The starting design was an antibody Fv directed at a DUF6455 domain-containing protein from Stappia albiluteola.

Target: MDRMSEKASLMGRMITTVGAIDHIPTSQSGDGQLRRAATRCMGCGKPGECAEWLEEHQAGADHAPGFCPNGALFDEWKTAG

Starting design: VH: EVQLQQSGPELVQPGASVKISCKTSGYTFKHSSIHWVKQSHGKSLEWIGGIDRGDGRTSYKQSFKDKATLTVDKSSSTAYMELNSLTSEDSAVYYCATLGFKYWGQGTLVTVSA VL: DILLTQSPAILSVSPGERVSFSCRASQSYFFLFHWFQQRINGSPRLLIEYVTSLASGIPSRFSGSGSGTDFTLTINSVESEDIADYYCQQSHRRPNTFGSGTKLEIK

The predicted pose of the binder on its target:
């Protein structure tokens, strides 16, 4: 019965785990980027692998796993140094 | 296993400054913001600001911009918050938190009294 | 600033009862919305992240739901260890804000 909410939850946990949560643009532009990221997760065929990876990385990680369609976006959000 | 260990309680006089530390351990990565949160006795939680551990970028709630200064020492994995010009309204427990607000320190009680 | 209004301020229930905590946001469409538990003399503890996602180590009797401006935390069978204050929190717009809190009392 999980429509978009399960994939959105995995996306959110990924955003937290890679340290990107504090760098999401907090404007309407950021809202659009979040919606597009959720759409990419809906097309991702690896929710089981995502959940396993997240359980293994509860203390954080520098980058999303290679299969994550949002890895580049999360890195872009964090770019500053 | 992520742990945030804060410095101990402070009893200070009005007008003084205090610097609270938050040492982090158990991380497997090098980038996350450290957030600071105020909780006055019997009241809700109030976000003060945050600092990026990697590059030192800061963000403050407007009401704390002239009250709090956030810094980080990457070599010791320790974040600091300095509160200046203390008044009785600054008496509170101050928390640090990271990975958003997933992990929290134990809190530091600051008591401002004559 | 986003105002998060929690009601009621105090919930008093018996062990085993179902209880729901309400949080209303002054603006809509929050995804970066979370729930915390704070026991007496304790630090806040993350319960639910991203509206519905149960945090690691949190018992399955806790659940979250909501959309728009209205968000709910539910405990489907309250236990004595659940005596605590409960806060909602949003990170969608700066400054980050917390709700006013709801105290859960167990009879």
């Amino acid at each position: 019965m999980d429509r978009m909410s399960e994939k959105a939850s995995l996306m959110g946990r990924m955003i937290t785990t890679v340290g990107a949560i504090d760098h999401i643009p907090t404007s309407q532009s950021g809202d659009g980027q979040l919606r597009r990221a959720a759409t990419r997760c809906m097309g991702c065929g690896k929710p089981g692998e995502c959940a396993e990876w997240l359980e293994e990385h509860q203390a954080g990680a520098d980058h999303a796993p290679g299969f994550c369609p949002n890895g580049a976006l999360f890195d872009e959000w964090k770019t500053a140094g | 296993e992520v742990q945030l260990q804060q410095s101990g309680p402070e009893l200070v006089q009005p007008g003084a400054s205090v610097k609270i530390s938050c040492k982090t351990s158990g991380y497997t990565f090098k980038h996350s913001s450290i957030h600071w949160v105020k909780q006055s006795h019997g009241k809700s939680l109030e976000w003060i600001g945050g600092i990026d551990r990697g590059d030192g970028r800061t963000s403050y709630k407007q009401s704390f911009k002239d009250k709090a200064t956030l810094t980080v020492d990457k070599s010791s994995s320790t974040a600091y918050m300095e509160l200046n010009s203390l008044t009785s309204e600054d008496s509170a427990v101050y928390y640090c938190a990271t990975l958003g607000f997933k992990y929290w320190g134990q809190g530091t009680l600051v008591t401002v009294s004559a | 600033d986003i105002l998060l209004t929690q009601s009621p301020a105090i919930l008093s229930v018996s062990p085993g009862e179902r209880v729901s905590f309400s949080c209303r946001a002054s603006q809509s469409y929050f995804f970066l919305f979370h729930w915390f538990q704070q026991r007496i003399n304790g630090s806040p503890r993350l319960l639910i992240e991203y509206v519905t996602s149960l945090a690691s180590g949190i018992p399955s009797r806790f659940s979250g739901s909501g959309s728009g401006t209205d968000f709910t935390l539910t405990i489907n069978s309250v236990e004595s260890e659940d005596i605590a204050d409960y806060y909602c929190q949003q990170s969608h717009r700066r400054p980050n804000t917390f709700g006013s809190g709801t105290k859960l009392e167990i009879k």

All structures and effects here were computed, not measured. Numbering is sequential along each chain. Binder residues are marked HC (heavy chain) or LC (light chain), and unmarked residues belong to the target.

In the starting model, the LC lay along the helix from Ala8 to Thr16 and reached Asp31. The HC met the Gln58–Asp62 loop and Lys78, and both chains held the loop around Asp22. This design was the first baseline.

The first mutant was HC Asp52Gly/LC Ser53Pro. The aspartate had hydrogen-bonded to His23, while the serine only grazed Ser9 and Arg13. With these replacements, binding was predicted to weaken. The proline rested on Ser9, but the glycine offered His23 nothing, a plausible cause of the decline.

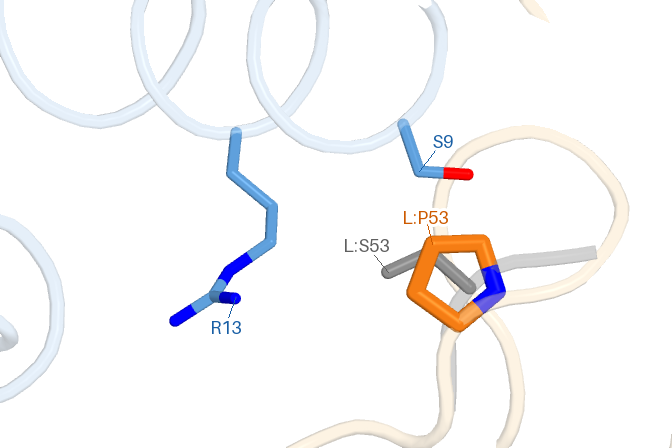
LC Ser53Pro beside Ser9 and Arg13, with the old side chain gray, the new one orange and target residues blue. Each close-up shows one of several predicted models, with close polar atoms joined by dashes; the text goes by what most predictions agree on, which may be fewer bonds.

In HC Leu99Tyr/LC Tyr50Trp, the leucine had lain against Thr16, and the tyrosine had hydrogen-bonded to Thr16 and the Gly12 backbone. The pair sharply reduced predicted binding. HC Tyr99 reached Ala59 and Gly60, and the tryptophan kept Gly12 while adding Ile15, Ile21 and Leu34. Neither engaged Thr16, suggesting that extra nonpolar contact could not make up for losing it.

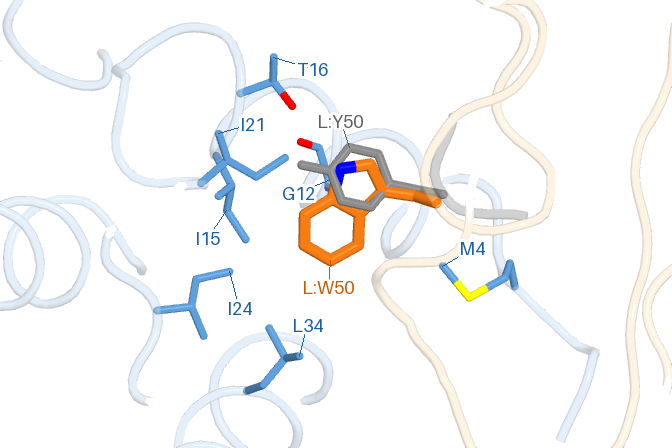
LC Tyr50Trp with Gly12, Ile15, Thr16, Ile21 and Leu34.

LC Leu32Tyr/Tyr50Trp paired the same tryptophan with a replacement of the leucine touching Ile24. This mutant was expected to bind more weakly than the baseline. LC Tyr32 met Leu34, but LC His92 lost its bond to Asp31. The Thr16 bond was again missing, which pointed to the LC Tyr50 hydroxyl without isolating it.

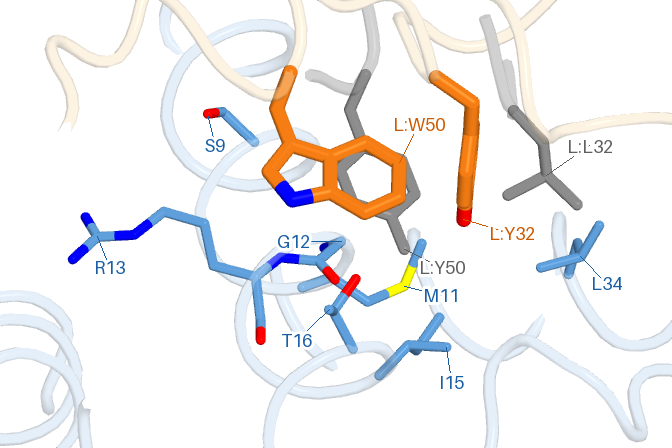
LC Tyr50Trp and Leu32Tyr near Gly12, Thr16 and Leu34.

HC Phe29Leu/Gly100Pro changed a ring lying on Ala61 and Asp62 and a glycine skimming Ile21 and Asp22. The modelled hold on the target was much looser. The leucine moved to Thr17 and Gly60, the proline hardly reached Thr16, and HC packing against Asp22, His23 and Ala59 diminished. Proline may have distorted CDR-H3, though the leucine could also have contributed.

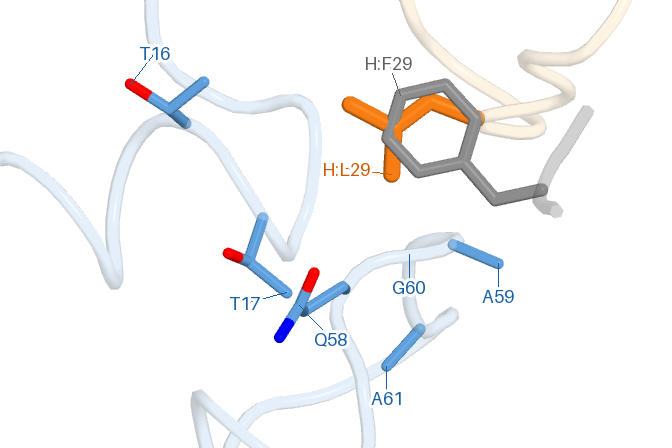
HC Phe29Leu near Thr17, Gly60 and Ala61, with the old binder laid onto the new pose.

HC Phe29Asn/LC His92Tyr revisited that phenylalanine and replaced the histidine bonded to Asp31. It made the binder stickier in the prediction and became the baseline. The asparagine hydrogen-bonded to the backbones of Val18 and Ala61, while the tyrosine kept Asp31 and added packing on Leu34. A small amide suits exposed backbone, and tyrosine can serve an acid and a hydrophobic neighbor together, so either might have helped.

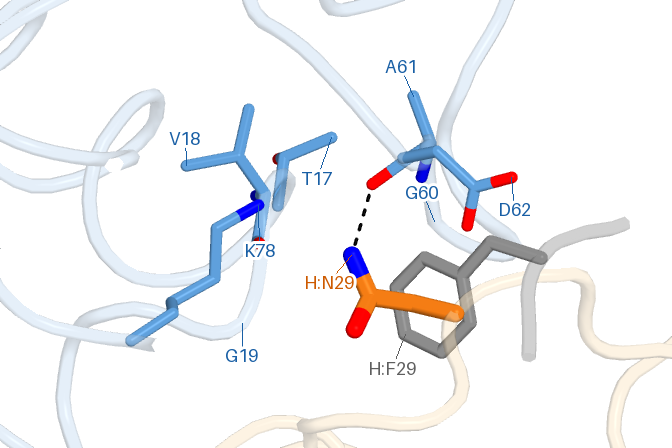
HC Phe29Asn among Val18, Gly60, Ala61 and Asp62.

Next came HC Lys102Arg/LC Tyr29Val. The lysine had bonded to the Gln58 backbone, and the tyrosine had no lasting target contact. Predicted binding improved, and both replacements were carried forward. The arginine retained Gln58, bonded to Thr17 and the Arg13 backbone, and leaned on Thr16, whereas the valine stayed off the target. The guanidinium's ability to bridge helix and loop was the likelier explanation, though it was not tested alone.

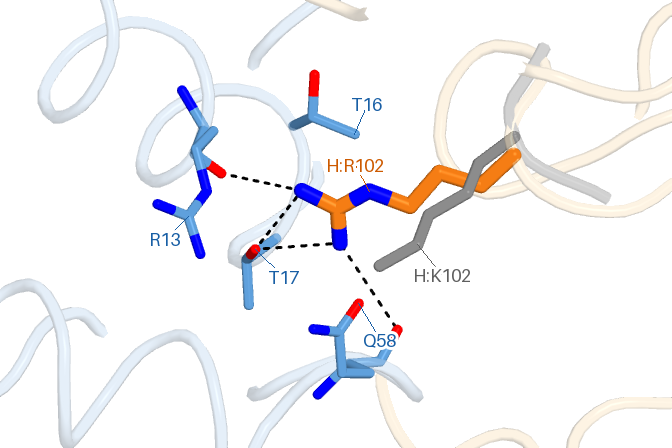
HC Lys102Arg with Arg13, Thr16, Thr17 and Gln58.

HC Asn29Gly/Arg102Lys removed the asparagine bonded to Val18 and Ala61 along with that bridging arginine. The computed effect on binding was essentially nil, and the baseline stood. Both new residues made only glancing contact. A new salt bridge from LC Glu49 to Arg13 may have compensated, but the result cautioned against treating either set of hydrogen bonds as essential.

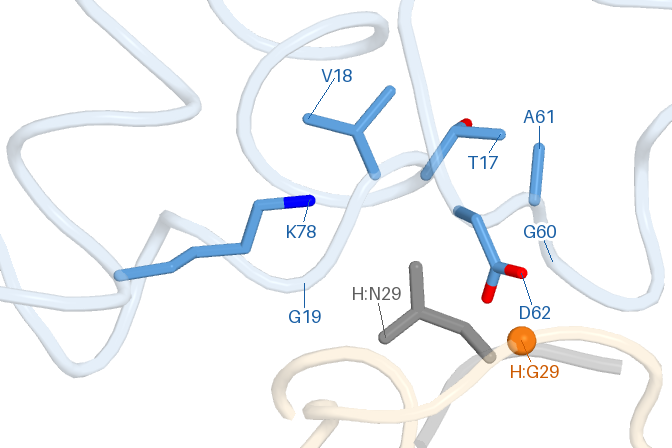
HC Asn29Gly near Val18, Gly60 and Ala61.

In HC Ser32Leu/Arg57Glu, the serine had brushed Thr16, Gly19 and Asp22, and the arginine had engaged His23, Gly81 and the Lys78 backbone. Weaker binding was expected of this mutant. Neither new residue made substantial contact, and HC backbone bonds to Asp22 and His23 disappeared. Glutamate may have been unwelcome near the target's C-terminal carboxylate, or leucine may have disturbed CDR-H1.

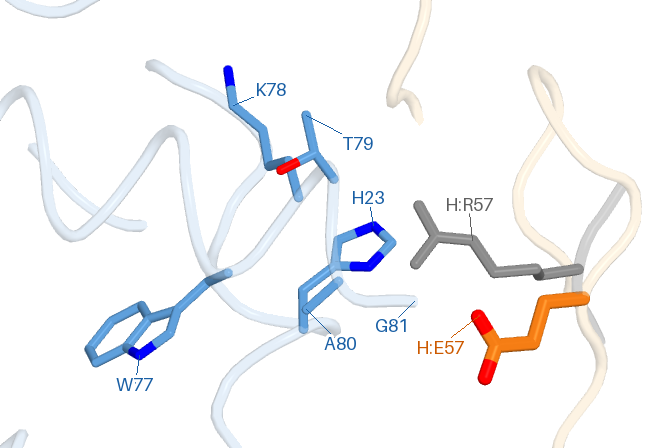
HC Arg57Glu beside His23, Lys78 and Gly81.

HC Arg57Tyr/LC Tyr92Arg replaced the same arginine and the tyrosine on Asp31 and Leu34. The predicted hold was neither firmer nor looser, so neither change was kept. HC Tyr57 left the target, while LC Arg92 formed a salt bridge with Asp31, bonded to the Pro25 and Ser27 backbones and packed on Thr26 and Leu34. Either gains offset losses, or HC Arg57 mattered less than its contacts implied.

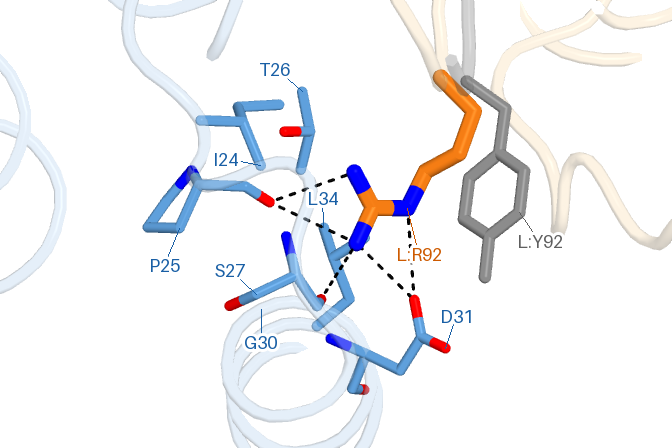
LC Tyr92Arg with Pro25, Thr26, Ser27, Asp31 and Leu34.

HC Thr28Ile/Asn29Asp altered two residues bonded to target backbone, the threonine at Ala59 and Gly60 and the asparagine at Val18 and Ala61. It left the modelled binder about as sticky as the baseline. The isoleucine grazed Ala59 and the aspartate merely rested on Ala61, again suggesting that these bonds were dispensable.

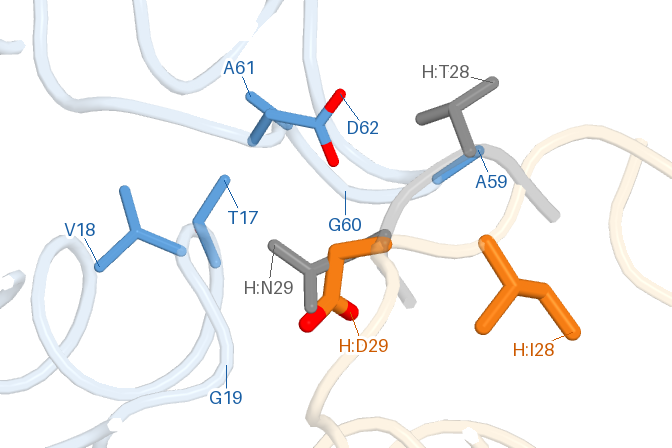
HC Asn29Asp and Thr28Ile near Val18, Ala59, Gly60 and Ala61.

In HC Leu99Ile/LC Ser91Lys, the leucine had by now settled on Thr17 and Ala59, and the serine scarcely reached Ile21. Binding was predicted to stay about the same. The isoleucine kept Ala59, and the lysine packed on Ile21 while LC Tyr92 lost Leu34, apparently an even exchange of nonpolar contacts.

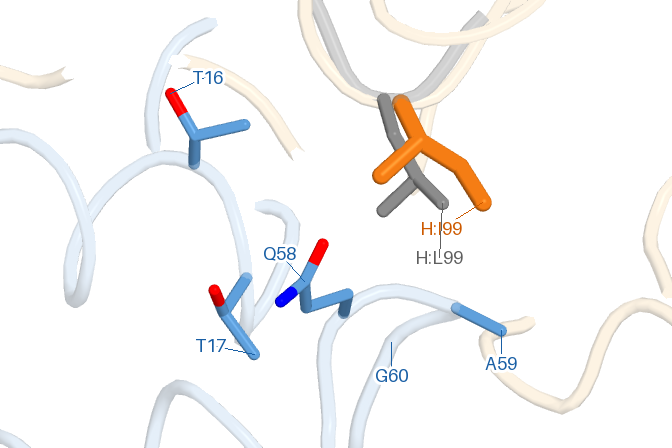
HC Leu99Ile near Thr17 and Ala59.

LC Phe31Tyr/Leu32Ile changed the ring covering Ala8, Met11 and Gly12 and a leucine only loosely near Ile21, Ile24 and Leu34. This did essentially nothing to predicted binding. The tyrosine kept just Ala8, the isoleucine remained peripheral, and LC Glu49 again paired with Arg13. Similar side chains seemed to be tolerated here.

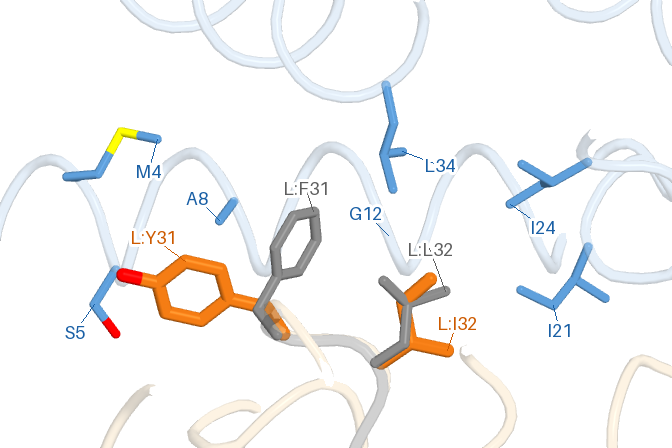
LC Phe31Tyr and Leu32Ile with Ala8, Gly12, Ile21, Ile24 and Leu34.

In LC Tyr50Arg/Arg93Phe, the tyrosine had covered Ser9, Gly12 and Arg13 and bonded to Gly12 and Thr16, while the arginine had formed a salt bridge with Asp31. The mutant was expected to bind far more weakly. LC Arg50 lost both hydrogen bonds and put its positive charge beside Arg13, LC Phe93 found no partner, and HC bonds to Asp22 and Gln58 were lost. Repulsion and the broken salt bridge were both likely contributors.

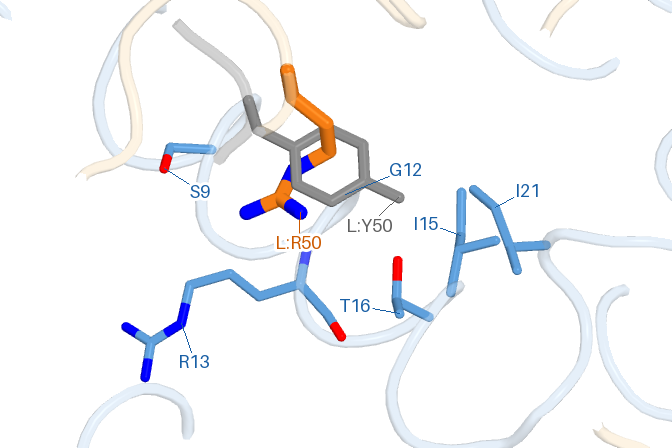
LC Tyr50Arg beside Gly12, Arg13 and Thr16.

HC Asn29Glu/Gly100Met replaced the asparagine on Val18 and Ala61 and the glycine close to Thr16 and Ile21. Against the baseline, the computed hold was far looser. Both new side chains only skimmed the target, and HC Ser33 lost a bond to Asp22. Since mutants with glycine or aspartate at HC 29 had held level, losing HC Gly100 was the main suspect, although a longer residue at HC 29 accompanied both of its replacements.

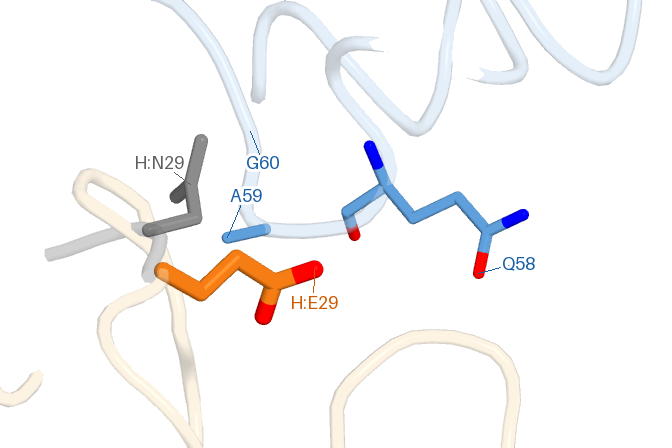
HC Asn29Glu near Gln58, Ala59 and Gly60, with the old binder laid onto the new pose.

In HC Asp55Tyr/LC Phe30Met, the aspartate had made no stable contact, and the phenylalanine had lain on Leu34 and Arg35. The prediction showed a binder no more or less sticky than before. The tyrosine brushed Lys78 and Thr79, and the methionine kept Leu34. Bonds to Asp22 and His23 were lost elsewhere, so the contacts did not explain the level result.

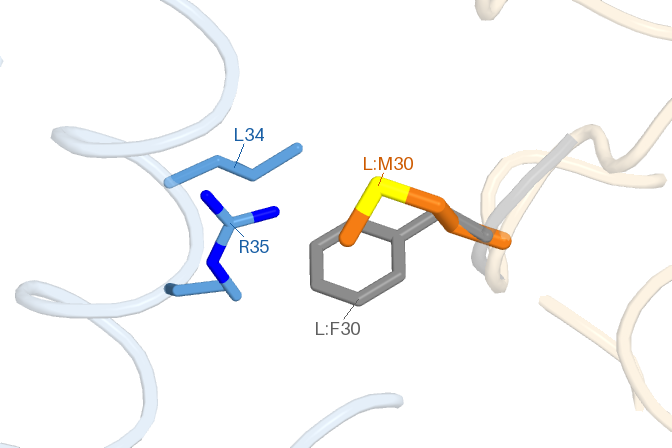
LC Phe30Met with Leu34 and Arg35.

The best design overall carried HC Phe29Asn/Lys102Arg and LC Tyr29Val/His92Tyr. It was predicted to bind better than the start, with a confidently modelled interface.

Final design: VH: EVQLQQSGPELVQPGASVKISCKTSGYTNKHSSIHWVKQSHGKSLEWIGGIDRGDGRTSYKQSFKDKATLTVDKSSSTAYMELNSLTSEDSAVYYCATLGFRYWGQGTLVTVSA VL: DILLTQSPAILSVSPGERVSFSCRASQSVFFLFHWFQQRINGSPRLLIEYVTSLASGIPSRFSGSGSGTDFTLTINSVESEDIADYYCQQSYRRPNTFGSGTKLEIK

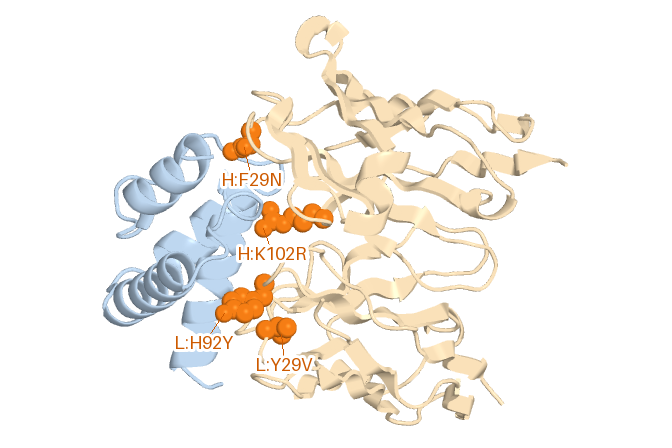
The final complex, with the target pale blue, the binder pale orange and side chains differing from the start shown as orange spheres.

Because replacements always came in pairs, these preferences remain inferences. The predictions favored tyrosine at LC 50, lying over Gly12 and bonding to Thr16, and glycine at HC 100. At Asp31 they favored LC Arg93 together with a hydrogen-bond donor at LC 92 long enough to reach Leu34, either tyrosine or arginine. The Asp22–His23 loop was best served by its polar partners HC Ser33, His35 and Asp52. Along the Gln58–Ala61 loop, the predictions favored a small residue at HC 29, an aliphatic one at HC 99 and a basic one at HC 102, with arginine reaching the most partners. They disfavored mutants that put tryptophan or a positive charge at LC 50, filled in HC 100, stripped the side chain from HC 52, or combined leucine at HC 32 with an acid near the target's C-terminus.